The target was an SCP2 sterol-binding domain-containing protein from Deinococcus.

Target sequence: MTTPDSPAARLEARLFRVLTSAHSSPDADALVGRRAAITFQITDPDVTVRVSGRDGTQAVVTTGEAAREEDSDLTFGLSARVAHELWVGNLNPAAAVLSGQMTMRGPLTLALALAPGMRAMQAAYRAAVEEDGAAGRVSTPGA

Starting minibinder sequence: SNLLENGEYNAEELAKLAGYEELGEPPPSPEEFRKLFEKYKDDEELQEIMREIENSADASDEEILERIRKLYEYYLRKKKEEAQ

Modelled complex:
């Protein structure tokens, strides 16, 4: 649960926009093609976001309690600081797992099959960071 | 049926699946991987190994484990070089 204007609420809003943008083309979306769902369990601040292609026609992005209560095929655990480094492109996903900065639950082969979509996620994330900075919205994690 | 299908993965578990025991050394800890990635972040060989792992969307389990084994062999080579 987040409160208005909190760091968690701002990060949640940013990630909702990012995931929605990154998954806006269902015909090219591996989550949709594989009918798979991913959950990101972020700490410091606590934010949970989920993106699901399980219905096979489009990606559905959820946050908050809805995201926390529904299972996924892959679940990643990471701090907001690590998520920022990952999604701006400074941290390799495999390196994050191997170094213990990120946990992963679910099939490794599925995670690797979905890795090419990371470029769209990174592009959307960088655009959101730039947009929020220009508008004076501070959603950068407290690292 | 797939050995890589379930679980929470960390460096030690992946090293065991990749057959690190045939290399004659203990697997790297997460801290040892973190130091490796920091020290050699600009090394093209390391970057190519990591790219191959990232580009495993259509790779078989065996191919994925072989790519992970390459990373462990790289780690061991760098560890041996630093010991000299």
């Amino acid at each position: 649960m987040t409160t208005p204007d909190s760091p968690a609420a701002r990060l949640e809003a940013r990630l909702f926009r990012v995931l929605t943008s990154a998954h806006s083309s269902p015909d090219a979306d591996a989550l949709v093609g594989r009918r798979a769902a991913i959950t990101f369990q972020i700490t410091d601040p606590d934010v949970t976001v989920r993106v699901s292609g399980r219905d096979g026609t489009q990606a559905v992005v959820t946050t908050g309690e809805a995201a926390r209560e529904e299972d996924s095929d892959l679940t990643f655990g990471l701090s907001a600081r690590v998520a920022h480094e990952l999604w701006v492109g400074n941290l390799n996903p495999a390196a994050a797992v191997l170094s213990g900065q990120m946990t992963m639950r679910g099939p490794l082969t599925l995670a690797l099959a979905l890795a090419p979509g990371m470029r769209a996620m990174q592009a959307a994330y960088r655009a959101a960071v730039e947009e929020d900075g220009a508008a004076g919205r501070v959603s950068t994690p407290g690292a | 049926s797939n050995l890589l299908e379930n679980g929470e993965y960390n460096a030690e578990e992946l090293a065991k699946l990749a057959g690190y025991e045939e290399l004659g050394e203990p697997p790297p800890s997460p801290e040892e991987f973190r130091k490796l990635f920091e020290k050699y972040k600009d090394d093209e060989e390391l970057q190519e190994i990591m790219r191959e792992i990232e580009n495993s969307a259509d790779a078989s389990d065996e191919e994925i484990l072989e790519r992970i084994r390459k990373l462990y062999e790289y780690y061991l080579r760098k560890k041996k070089e630093e010991a000299q």

All structures and affinity changes described here were predicted by computation, not measured.

The first variant, L23T, altered a binder loop residue that had no consistent contact with the target. Predicted affinity rose, and the variant became the reference. T23 made no consistent contact either, and binder E54 stopped packing against target N92, so the contacts did not explain the gain.

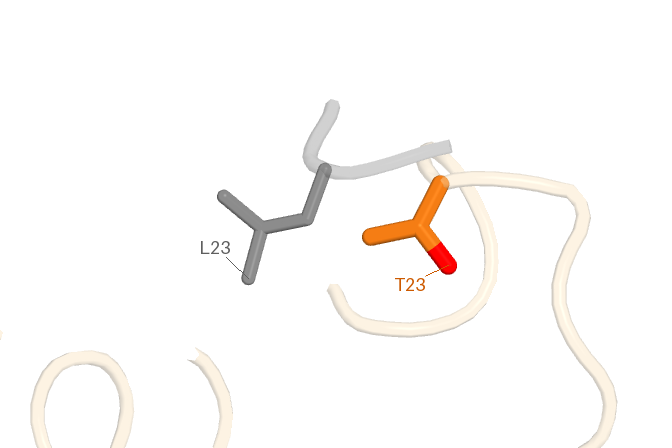
L23T, with the old side chain gray and the new one orange; target residues, blue in close-ups, are too distant to appear here. Here and below, any dashes link polar atoms that lie close in one sampled model; the text follows the consensus of the predictions, so the two can differ.

D61Y replaced an aspartate in binder helix 4 that only grazed target T109. Predicted affinity fell sharply. The complex could not be modelled with confidence, possibly because the site had no room for an aromatic ring.

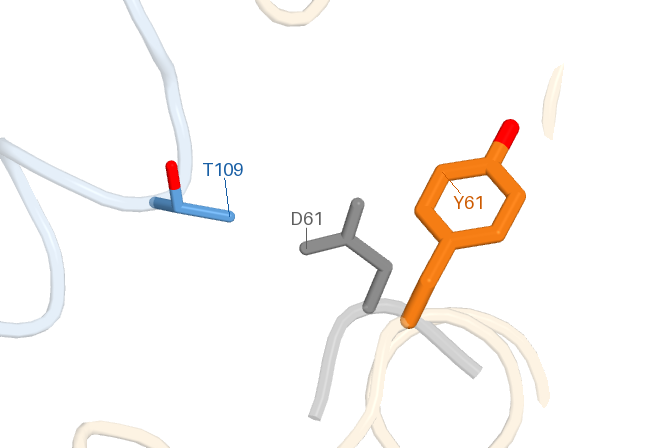
D61Y beside target T109.

In binder helix 3, E54M replaced a glutamate hydrogen-bonded to target N92. Predicted affinity increased greatly, and the mutation joined L23T in the reference. M54 packed against target N92, P93 and A94, while binder E8 gained contact with target R105. A flexible, nonpolar side chain probably suited the proline and alanine surface better than a carboxylate did.

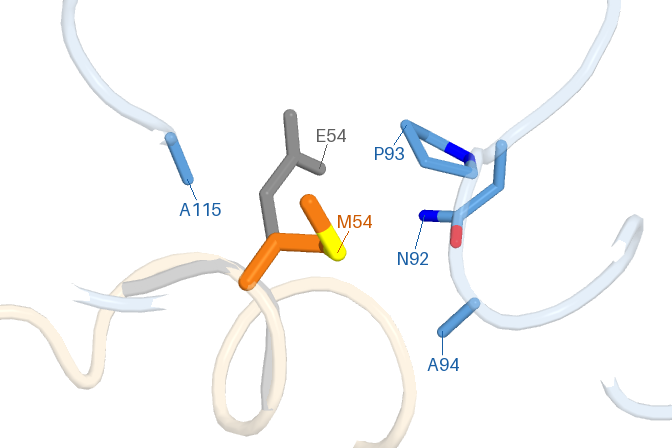
E54M with target N92, P93, A94 and A115.

F37H changed a phenylalanine in binder helix 2 that rested on target A95 and L98. A large decrease in predicted affinity followed. H37 retained only A95, and binder M50 lost target A94. New contacts from binder A11 and L71 to target L98, and from M54 to target A115, did not compensate. The smaller, more polar ring was probably a poor cover for this hydrophobic patch.

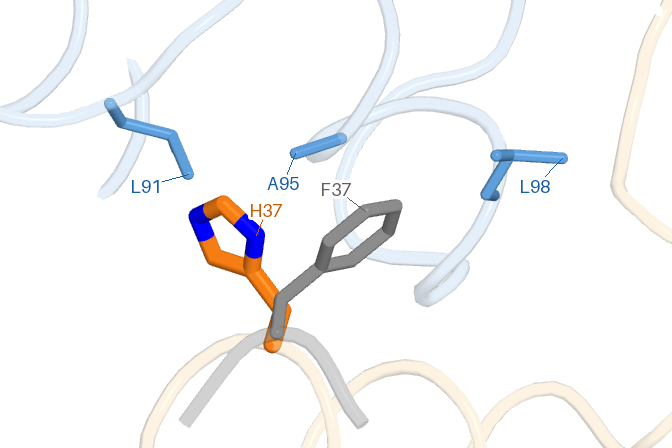
F37H with target L91, A95 and L98.

P30A+F37L+M54F altered three interface residues: P30 had touched target S99, F37 had covered A95 and L98, and M54 had lain across N92, P93 and A94. Predicted affinity fell steeply. No reliable binding arrangement emerged. Lost packing at position 37 or crowding at 54 was plausible, but the effects could not be separated.

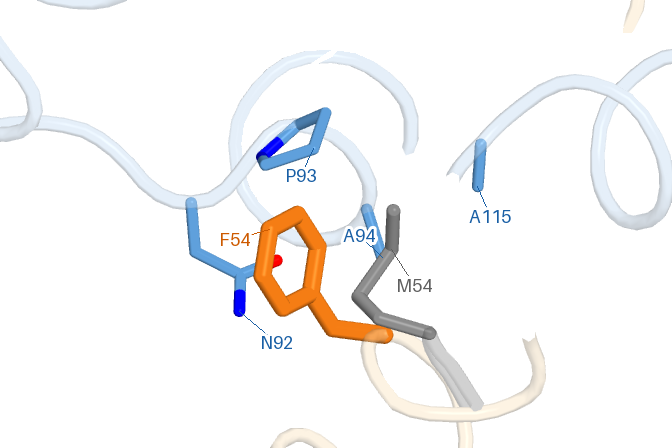
M54F with target N92, P93, A94 and A115.

D61S returned to the aspartate at the edge of target T109. Predicted affinity was essentially unchanged, and the reference kept D61. Serine brushed T109 just as lightly. The charge therefore seemed dispensable, consistent with size having been the difficulty for tyrosine.

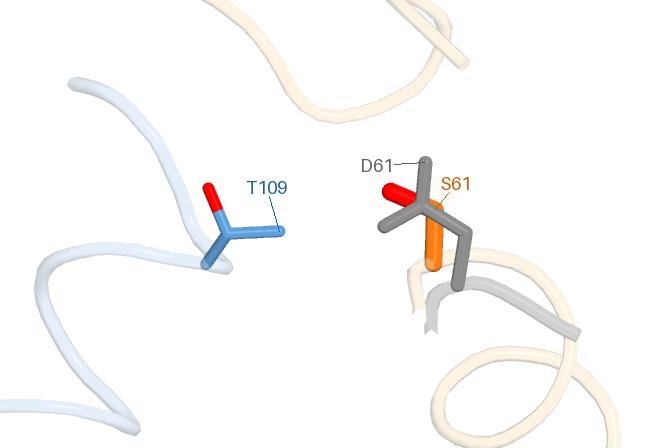
D61S beside target T109.

P30Q replaced the proline in binder helix 2 that lay against target S99. Predicted affinity held about level, and the mutation was not adopted. Q30 reached target G100 as well as S99, but extra contact with these small residues apparently added little.

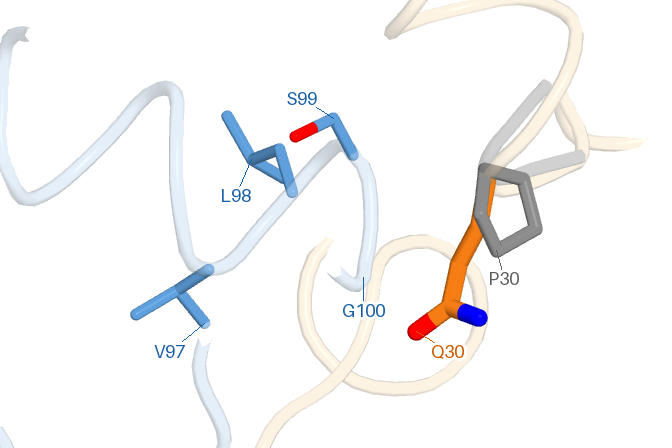
P30Q with target V97, L98, S99 and G100.

Farther along that helix, F33M replaced a ring packed against target L98. There was little change in predicted affinity, so F33 stayed. Methionine preserved the L98 contact, suggesting that nonpolar bulk mattered more here than aromaticity.

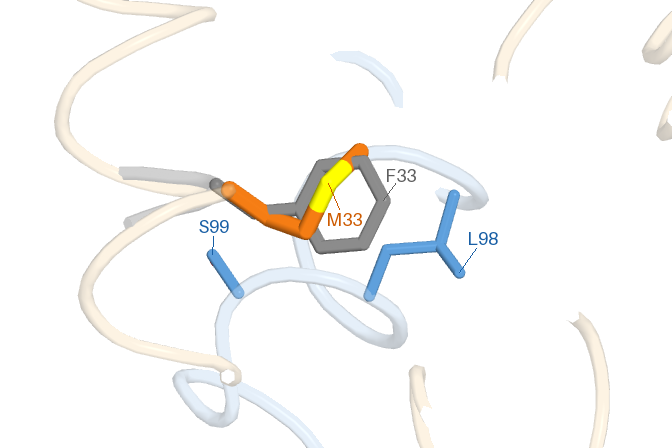
F33M with target L98 and S99.

L14W+F33V+F37I enlarged a leucine in binder helix 1, which had contacted target L98 in the starting design, and shortened the two phenylalanines that covered target L98 and A95 between them. Predicted affinity decreased markedly. The binder could not be placed confidently on the target. All three replacements were hydrophobic, so shape probably mattered too, although no single mutation could be blamed.

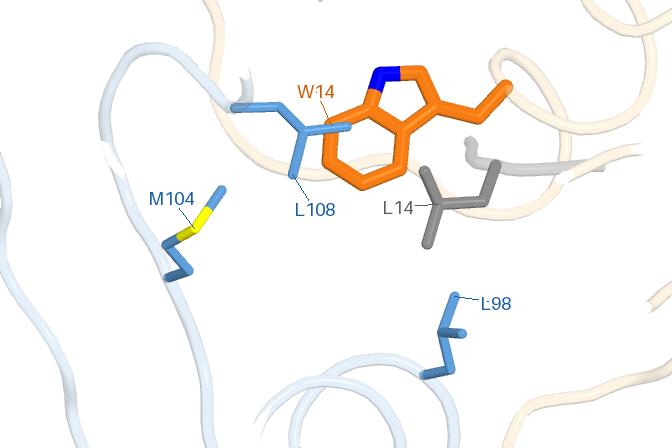
L14W with target L98, M104 and L108.

In E5K+A11P+R51D, the binder's loop residue E5 had skimmed target G106 and P107, A11 in helix 1 had grazed target L98, and R51 in helix 3 had lacked a lasting contact. Predicted affinity increased, and all three mutations entered the reference. K5 packed against target T109, whereas P11 and D51 had no consistent partner. Binder L4 traded its packing on T109 for a backbone hydrogen bond to it, binder Y9 exchanged target L108 for V97, and binder E8 lost target R105. The N-terminal loop may have settled into a better fit, but the individual contributions remained unresolved.

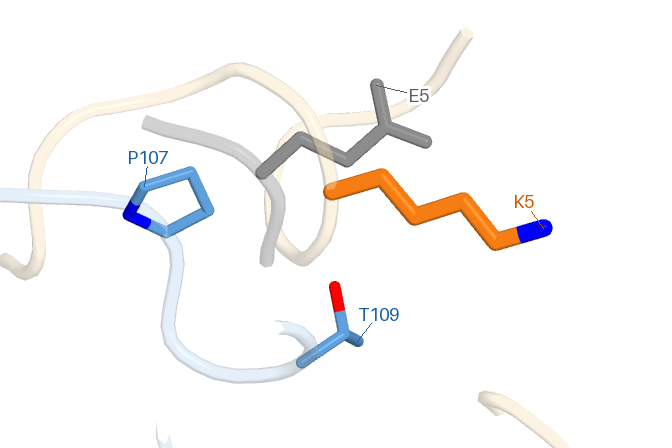
E5K with target P107 and T109.

L14F changed the helix 1 leucine, which in the new reference lay against target L108. Predicted affinity fell. F14 touched the same residue, so the contacts offered no clear explanation; the larger, rigid ring may have fitted less comfortably.

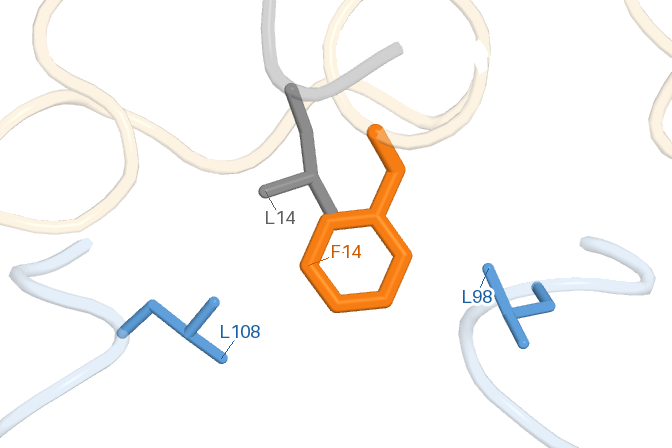
L14F with target L98 and L108.

Q47D placed a negative charge at a position in binder helix 3 with no persistent target contact. Predicted affinity scarcely moved, and the reference stood. D47 likewise found no partner, and the return of contact between binder E8 and target R105 brought no evident benefit.

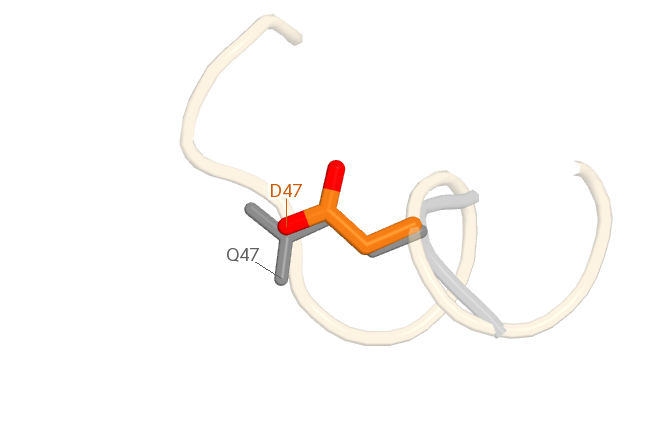
Q47D, with no target residue near enough to be shown.

K5R+Y9S+I53F combined two loop mutations with one in binder helix 3. K5 had contacted target T109, Y9 had packed against target V97 and M104 and shared a backbone hydrogen bond with G106, and I53 had lightly touched target A94 and L112. The result was a steep fall in predicted affinity. R5 kept T109, F53 packed against A94, L108 and L112, and binder E8 met target R105, but S9 only skimmed M104, G106 and L108. Losing the tyrosine's packing and hydrogen bond was a likely contributor, though Y9S was not tested alone.

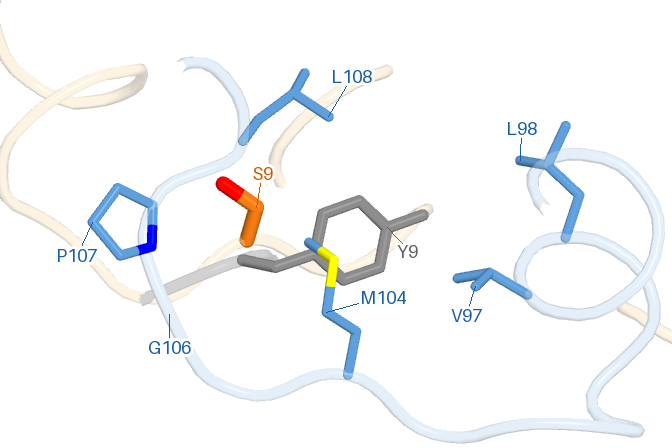
Y9S with target V97, L98, M104, G106, P107 and L108.

I53M changed only the isoleucine bordering target A94 and L112. Predicted affinity decreased. M53 touched both just as faintly, while binder E8 gained packing and a salt bridge with target R105. These contacts did not account for the decrease; isoleucine may have fitted better within the binder itself.

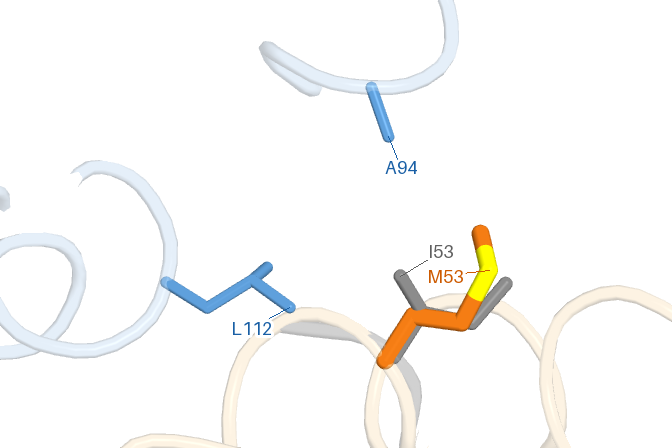
I53M with target A94 and L112.

M54R replaced the methionine spanning target N92, P93 and A94. Predicted affinity fell far below that of the reference. R54 made only glancing contact with target N92 and A115. Elsewhere, binder Y9 left target V97 to pack against L108 and hydrogen-bond to its backbone, P11 met target L98, and L4 lost a hydrogen bond to target T109. Since glutamate had also fared much worse than methionine, the patch appeared to disfavor charge of either sign.

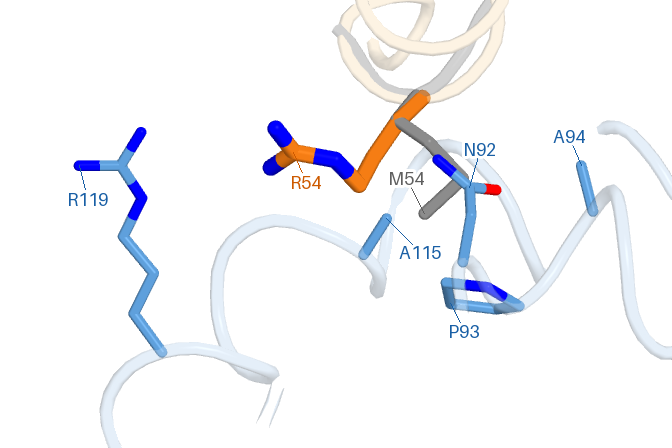
M54R with target N92, P93, A94, A115 and R119.

L4M altered a binder loop leucine that packed against target L108 and formed backbone hydrogen bonds with L108 and T109. Predicted affinity remained about the same, and L4 was retained. M4 kept the packing without those bonds, suggesting that nonpolar contact with L108 was sufficient here.

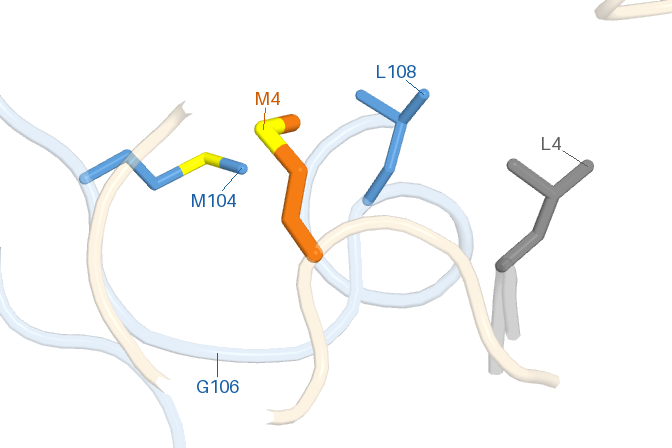
L4M, with the old binder overlaid on the new pose, near target M104, G106 and L108.

The best design carried E5K+A11P+L23T+R51D+E54M. Its interface was modelled with confidence, and its predicted affinity had risen far above that of the starting design.

Final sequence: SNLLKNGEYNPEELAKLAGYEETGEPPPSPEEFRKLFEKYKDDEELQEIMDEIMNSADASDEEILERIRKLYEYYLRKKKEEAQ

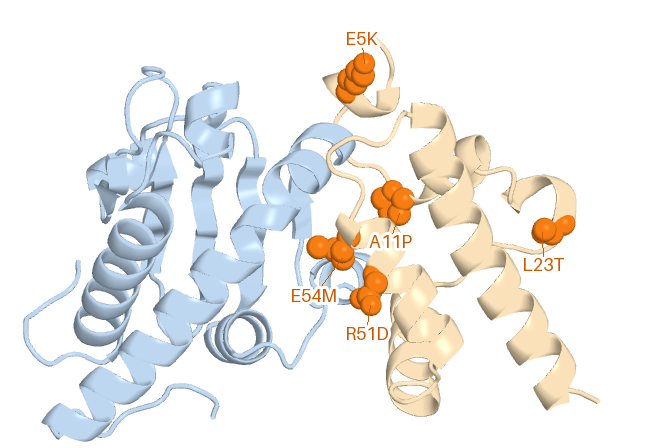
The whole final complex, with the target pale blue, the binder pale orange and the mutated side chains as orange spheres.

Overall, the predictions favored closely fitted nonpolar side chains over the target surface from N92 to P116. The clearest preferences were methionine at binder position 54, against target N92, P93 and A94, and phenylalanine at 37, against A95 and L98. Leucine was preferred to phenylalanine at 14, and isoleucine to methionine at 53, whereas positions 4 and 33 accepted methionine. In the N-terminal loop, the favored arrangement put L4 and K5 against target L108 and T109, and Y9 against V97 and M104, supported by backbone hydrogen bonds. Binder position 30 accepted proline or glutamine beside target S99; binder R34, M50, S56, A57 and I64 also formed part of the interface but were never varied. The predictions argued against charge at 54, histidine at 37 and tyrosine at 61 and, less directly, against shrinking Y9 or reshaping several hydrophobic contacts at once.